# A nanobody interface on a bacterial YHS domain-containing protein

Target, a bacterial YHS domain-containing protein: MKGDENDPDEFSVVENKKIYFCCGSCVSKFDENQAYYIKAIPELQKKFTDAELKKIGVDKVELLEQRFCPIYPERIINPNSKTIEYKGKTIYLWSSSAARRWARDADRYYEEAVNAGILK

Starting nanobody: QVQLQESGGGLVQPGGSLRLSCTASESKPNLYSTGWYRQISGKERELVARIIHVLGMYDYSDSVKGRFTITRDNTKNTVYLQMNSLKRGDTAVYYCNARRYKRLKDNPIWGQGTQVTVSS

Predicted complex (target, then binder):
Amino acid sequence: MKGDENDPDEFSVVENKKIYFCCGSCVSKFDENQAYYIKAIPELQKKFTDAELKKIGVDKVELLEQRFCPIYPERIINPNSKTIEYKGKTIYLWSSSAARRWARDADRYYEEAVNAGILK
Amino acid sequence: QVQLQESGGGLVQPGGSLRLSCTASESKPNLYSTGWYRQISGKERELVARIIHVLGMYDYSDSVKGRFTITRDNTKNTVYLQMNSLKRGDTAVYYCNARRYKRLKDNPIWGQGTQVTVSS
């Protein structure tokens, strides 16, 4: 009884194409950052023609230097993600939960993220 | 180093079903995507289905939509391909494929392949 990953009720529509997601949280972040994610995810970018990409605004996107969340490293962050200042650097985090975890042990998470190539 | 272990192939009659499994060797493999490709004899390897974990997105080739379903079980680091309504044209070697998000430019990781034969 695991219909959620294969259940088509979590989707977004871009240029008359349905894009399916696992959960409402992912749909919400995508909907708030469509051009960014389409640029950031090559498999998604390939679903659109060059004309459609320009219409969406993908050509105007500059990807952040930081690509992934240091706390949830499976997640691509976006320009509207939560931020925390750490030793003069802006750190992007997937969620409020990630920000709380970061704050509890920032030096350790920073070191781990640098070792993982997520941060510099 | 992540390795992929495939299982579940075999011989089945047209209209039958098979379920393929692909298990990653590490407990926290930090995968960008996991999916299935197939190689029909005499043709190039082609996408069947994949999960793009970094945003929870699902991607199916047109030839299998409605018949094949990809799911994951993160507690077992396993991705499944349920193949229903199999046709003789689905006969192929099926390969599990994964990419890491830590090093997006690294070569994809491939399993050894599992034979699926649809024959009466």

Residues are numbered sequentially along each chain, not by an antibody scheme. All structures and binding outcomes here were predicted, and none was measured.

The starting binder engaged the site mainly through CDR2. Its L55 sat among target F21, F30, Y37, I41 and W94, while the backbone at H53, G56 and Y58 hydrogen-bonded to target R75, C22 and Y20, respectively. Binder M57 lay against target I19 and L44, and D59 formed a salt bridge with target K47. At the rim, CDR1 reached target E43 and CDR3 reached target F68.

## The centre of CDR2

The first variant combined L55V, G56R and Y58H in CDR2, and computed binding went down sharply from the starting design. No reliable pose emerged. The changes shortened the leucine in the hydrophobic pocket, put a long charged side chain beside target C22 and shrank the ring against target F21, so any of them could have contributed.

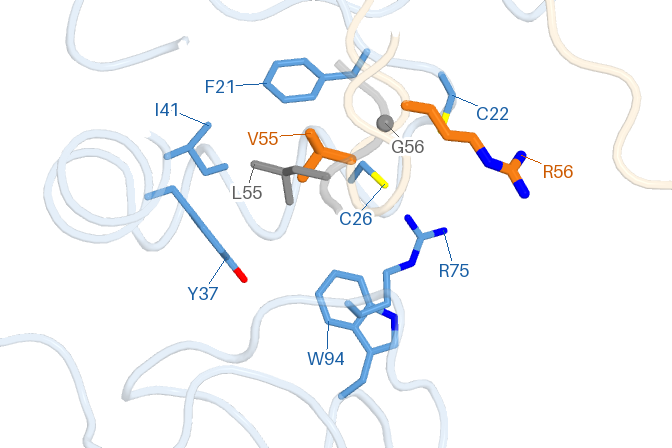
L55V and G56R, laid onto the earlier pose near target F21, C22 and W94, with old side chains gray, new ones orange and target residues blue. In every panel, a dashed line is a polar contact in that particular model; the discussion ignores those that don't recur across predictions.

With R50Y and G56S in CDR2 and L104T in CDR3, computed binding went down, again without a dependable pose. Binder R50 had rested on target E43, whereas L104 had no stable contact. Losing the positive charge near E43, or adding even a small side chain at 56, may have unsettled the loop.

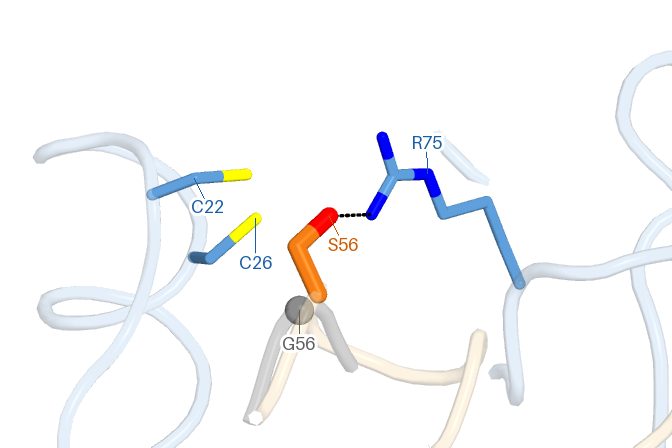
G56S with target C22, C26 and R75.

V54A in CDR2, paired with L104G in CDR3, sent computed binding up by a large margin. The valine had touched target I41, F68, E74 and I76. Alanine kept only I76 of these but gained a backbone-to-backbone hydrogen bond with it, suggesting that a smaller side chain let the main chain settle closer. Binder S33 also gained a hydrogen bond to target E43. Position 104 stayed off the target, although its effect was not separated. This variant became the running best.

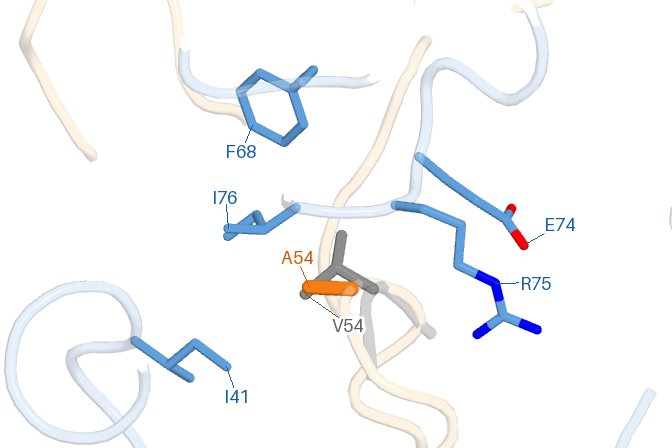
V54A with target I41, F68, E74 and I76.

Computed binding went down steeply when G56E and Y58S in CDR2 were joined by Y101D in CDR3. The variant could not be placed with confidence. It removed the rings that had lain on target D4 and C22 (from 58) and on R67 and F68 (from 101), and added negative charge facing an already acidic site, both plausible costs.

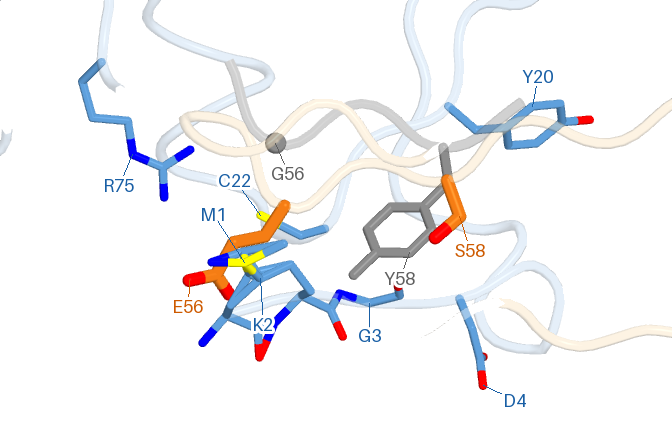
Y58S and G56E, laid onto the earlier pose near target D4, Y20 and C22.

The CDR2 changes I52K, L55Y and Y58E drove computed binding far down and left the pose uncertain. Binder I52 had touched target I41, so a nonpolar contact was exchanged for a charge. The pocket may also have been ill-suited to tyrosine's bulk and hydroxyl, and glutamate at 58 would have faced target D4.

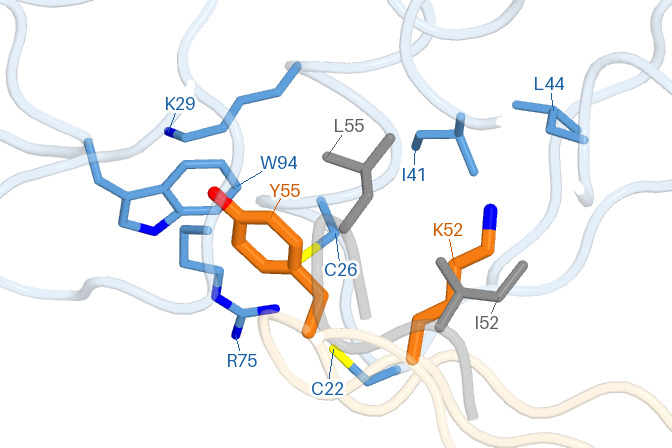
L55Y and I52K, laid onto the earlier pose near target I41, L44 and W94.

For H53D with L55W, both in CDR2, computed binding went down heavily. No convincing pose was found. Aspartate replaced a histidine lying against target E74, inviting repulsion, and tryptophan was probably too large for the space leucine had filled.

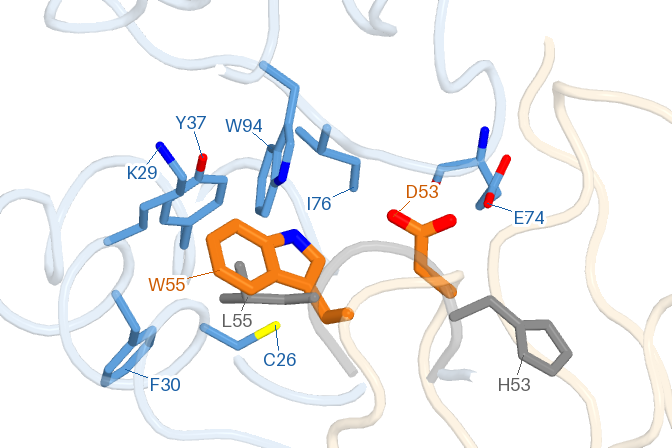
L55W and H53D with target F30, Y37, E74 and W94.

## The pocket and the target's N-terminal segment

Y32L in CDR1, together with L55F and Y58F in CDR2, took computed binding a long way down. Binder residue 32 moved from target P42 to F68, and F58 added contacts with target E5 and N6. F55 kept the leucine's pocket partners and also reached target C26, but the backbone bond between binder A54 and target I76 disappeared. The larger ring may have displaced the turn even while touching more of the target.

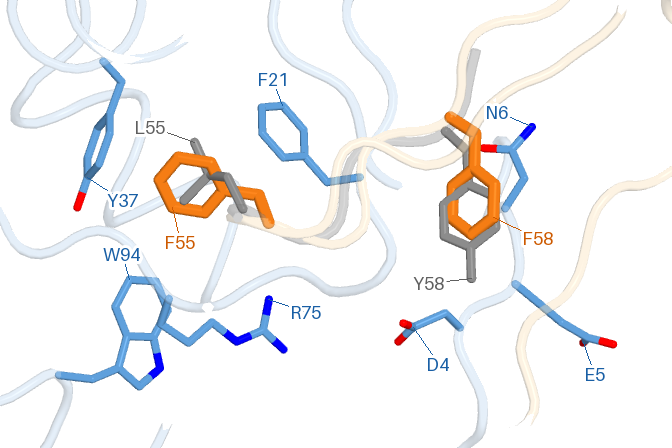
L55F and Y58F with target E5, N6, F21, Y37 and W94.

When L55I and Y58F in CDR2 were combined with R103G in CDR3, computed binding went up. Isoleucine stayed against target F21, Y37, I41 and W94 but gave up F30. F58 traded target D4 for E5 and N6 and preserved the backbone bond to Y20, suggesting that the tyrosine hydroxyl was dispensable. Position 103 had no persistent contact before or after. No change was isolated, and all three entered the running best.

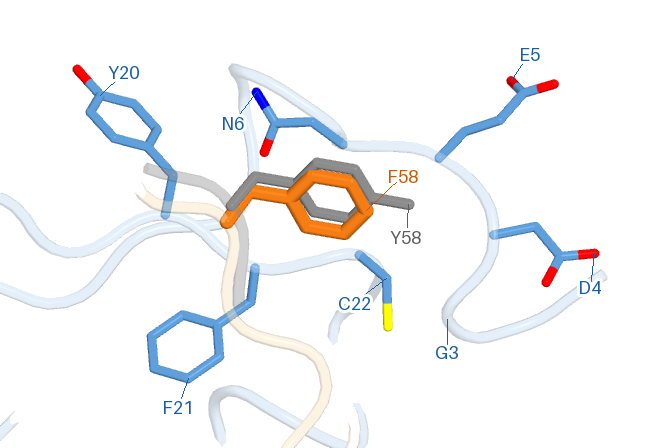
Y58F with target E5, N6, Y20 and C22.

## The turn between target I76 and C22

A variant carrying I51L, A54V and G56A, all in CDR2, brought computed binding down substantially. Position 51 only grazed the target's N-terminal segment with either side chain. V54 added a contact with target I41, A56 pressed on target C22, and both kept their backbone bonds. However, binder N30 left target P73, Y32 left F68 and H53 left E74. The added bulk may have shifted the binder on the site.

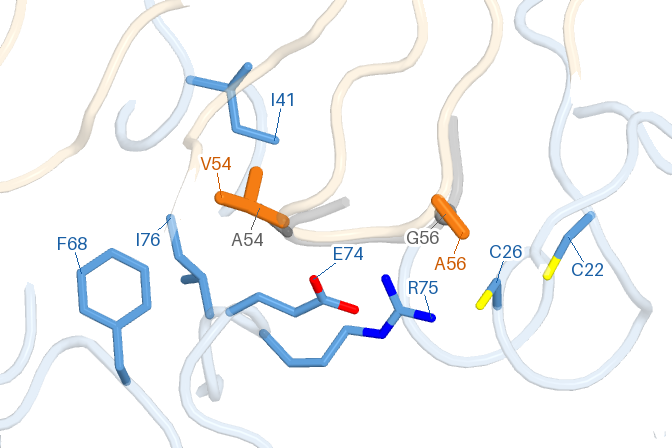
A54V and G56A with target C22, I41 and I76.

Computed binding also went far down with A54L and G56A in CDR2 plus R99N in CDR3. L54 reached target I41 and A56 again leaned on C22, with the backbone bonds intact. N99 lost the arginine's salt bridge to target E43, and binder R72 came near the like-charged target R75. The recurrence of G56A made it a suspect, perhaps because the turn needed glycine's small size or backbone freedom.

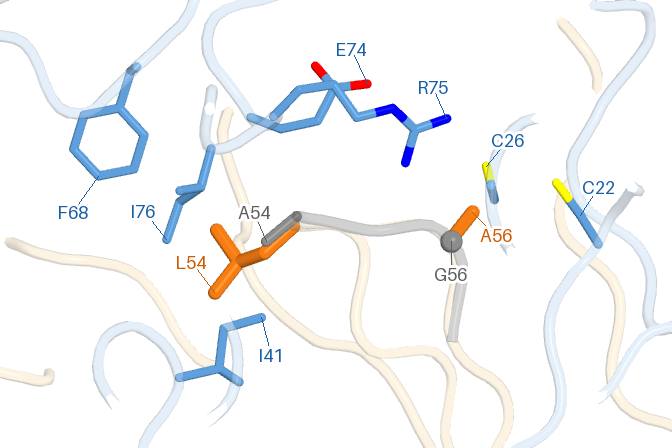
A54L and G56A with target C22, I41 and I76.

## The rim and its neighbouring contacts

Y32F in CDR1, D59E in CDR2 and R99P in CDR3 together moved computed binding down. F32 still met target F68, and E59 still paired with target K47. P99 touched target E43 without a salt bridge, and binder R72 lost its backbone bond to target D4. Either loss could have mattered, as could proline's constraint on the base of CDR3.

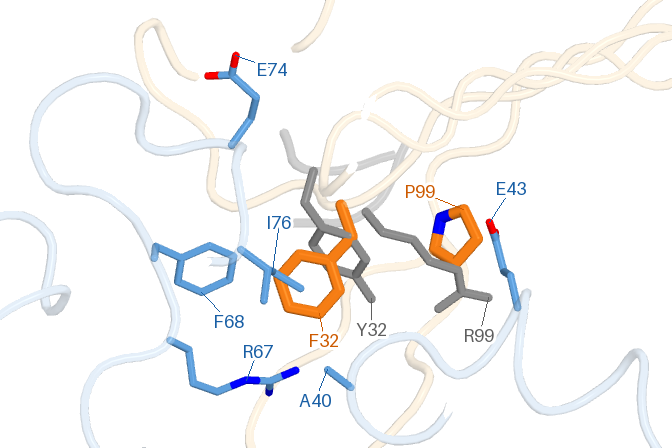
Y32F and R99P with target E43 and F68.

With N30D in CDR1, I51L in CDR2 and Y101V in CDR3, computed binding held about level, and the running best stood. D30 remained on target P73, and L51 only brushed target D4. V101 kept target F68 while releasing R67, so an aromatic ring did not appear essential there.

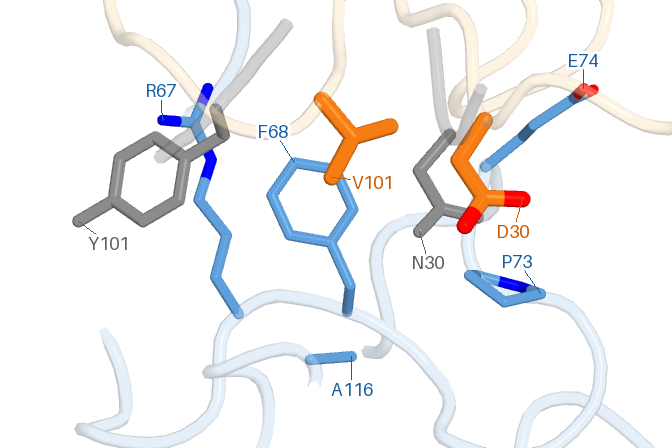
Y101V and N30D with target R67, F68 and P73.

S33L in CDR1, accompanied by R50W and M57F in CDR2, pushed computed binding down markedly. L33 replaced a hydrogen bond to target E43 with side-chain contact, and W50 stayed on E43. F57 met the same target residues as methionine: I19, F21, L44 and K47. These similar contacts did not explain so large a drop, though rigid rings may have fitted less well than the flexible chains they replaced.

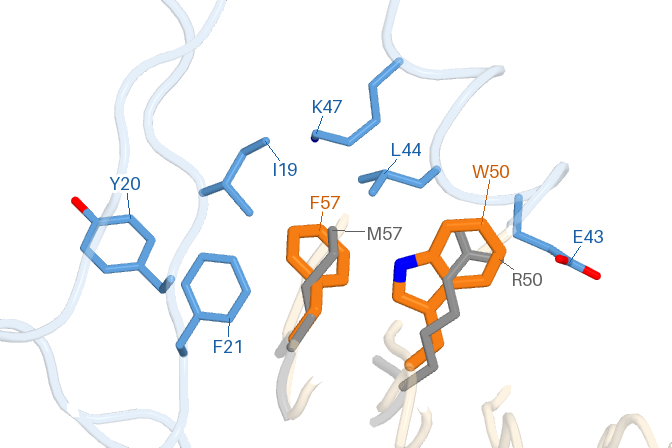
M57F and R50W with target I19, F21, E43, L44 and K47.

H53Y and A54N in CDR2, with R99H in CDR3, left computed binding essentially unchanged and were not carried forward. Y53 preserved the contact with target E74 and the backbone bond to R75. N54 kept its bond to target I76, touched I41 and hydrogen-bonded to the backbone of E74, which may have offset its greater size. H99 formed a hydrogen bond to target E43 in place of the salt bridge.

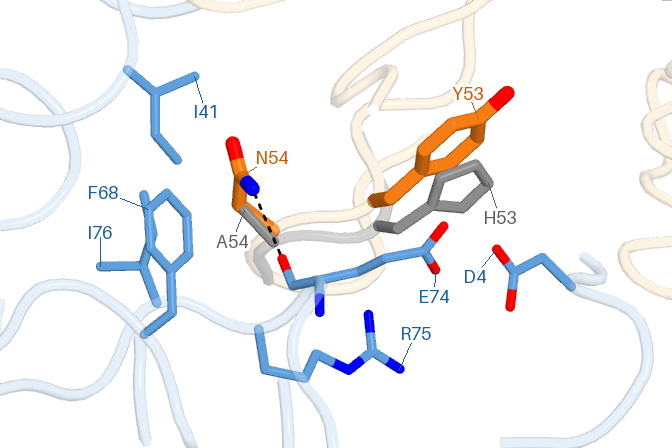
A54N and H53Y with target I41, E74, R75 and I76.

Computed binding went up for L31F and S33L in CDR1 combined with R99E in CDR3. Residue 31 remained only marginally in contact with target E74, and L33 again lay on target E43 in place of serine's hydrogen bond. E99 turned a salt bridge with E43 into a like-charge approach, which would ordinarily be unfavorable. Meanwhile, binder D106 gained a salt bridge to target R67. A rearranged CDR3 may have compensated, but the contacts did not single out a cause. This variant became the running best.

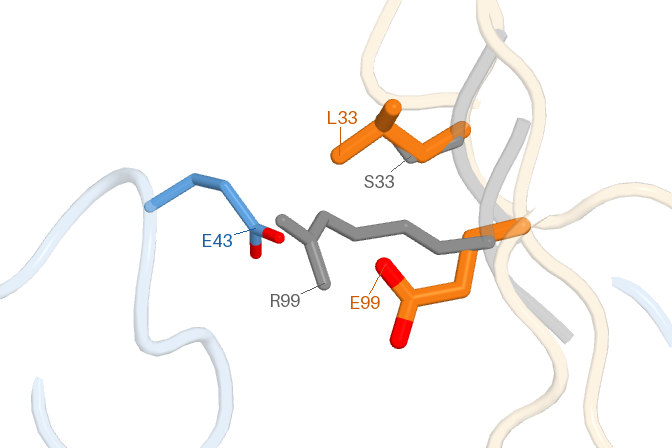
R99E and S33L with target E43.

F31N in CDR1, with I55V and F58W in CDR2, sent computed binding well down. N31 made no lasting contact. V55 touched target I41 but no longer reached W94, and W58 kept the backbone bond to target Y20 while leaving D4, E5 and N6. Binder Y32, L33 and I52 also lost their contacts with target F68, E43 and I41, respectively. An underfilled pocket and an oversized ring may together have tilted the binder.

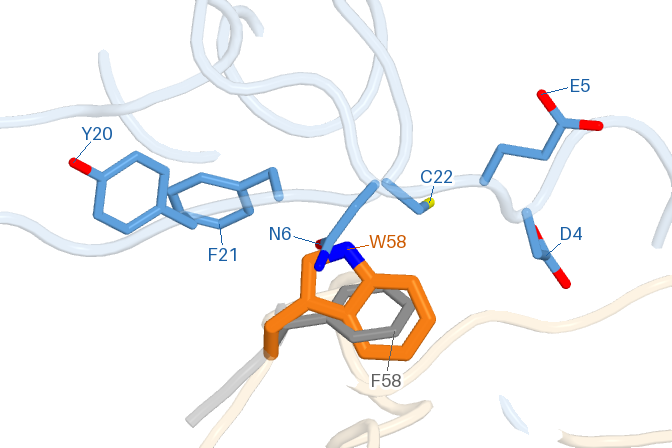
F58W with target D4, E5, N6, Y20, F21 and C22.

## The interface as a whole

The best design carried L31F, S33L, V54A, L55I, Y58F, R99E, R103G and L104G. Its computed binding was far above that of the start, and its interface was predicted with confidence.

Final sequence: QVQLQESGGGLVQPGGSLRLSCTASESKPNFYLTGWYRQISGKERELVARIIHAIGMFDYSDSVKGRFTITRDNTKNTVYLQMNSLKRGDTAVYYCNAERYKGGKDNPIWGQGTQVTVSS

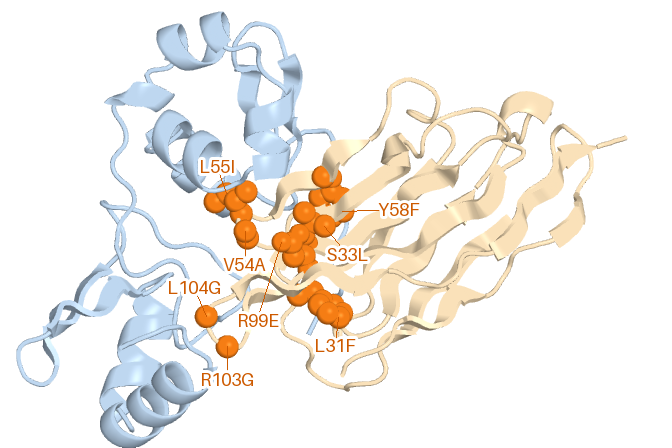
The final complex, with the target pale blue, the binder pale orange and side chains that differ from the start as orange spheres.

Because changes were always made in groups, the preferences at single positions remained inferences. The predictions favored a compact CDR2 whose backbone at 53, 54, 56 and 58 bonded to target R75, I76, C22 and Y20. They favored alanine at binder position 54, with asparagine tolerated, and glycine at 56. Position 55 called for isoleucine or leucine against target F21, Y37 and W94, and 58 for phenylalanine or tyrosine along the target's N-terminal segment. The best designs also retained R50 beside target E43, I52 on I41, M57 on I19 and L44, and D59 paired with K47. The rim was more permissive, and a salt bridge from binder position 99 to target E43 was not required.

The predictions argued against any side chain at binder position 56, valine or an aromatic at 55, larger aliphatic residues at 54, and tryptophan or a smaller polar residue at 58. Every variant that introduced one of these had lower computed binding, even when it touched more of the target.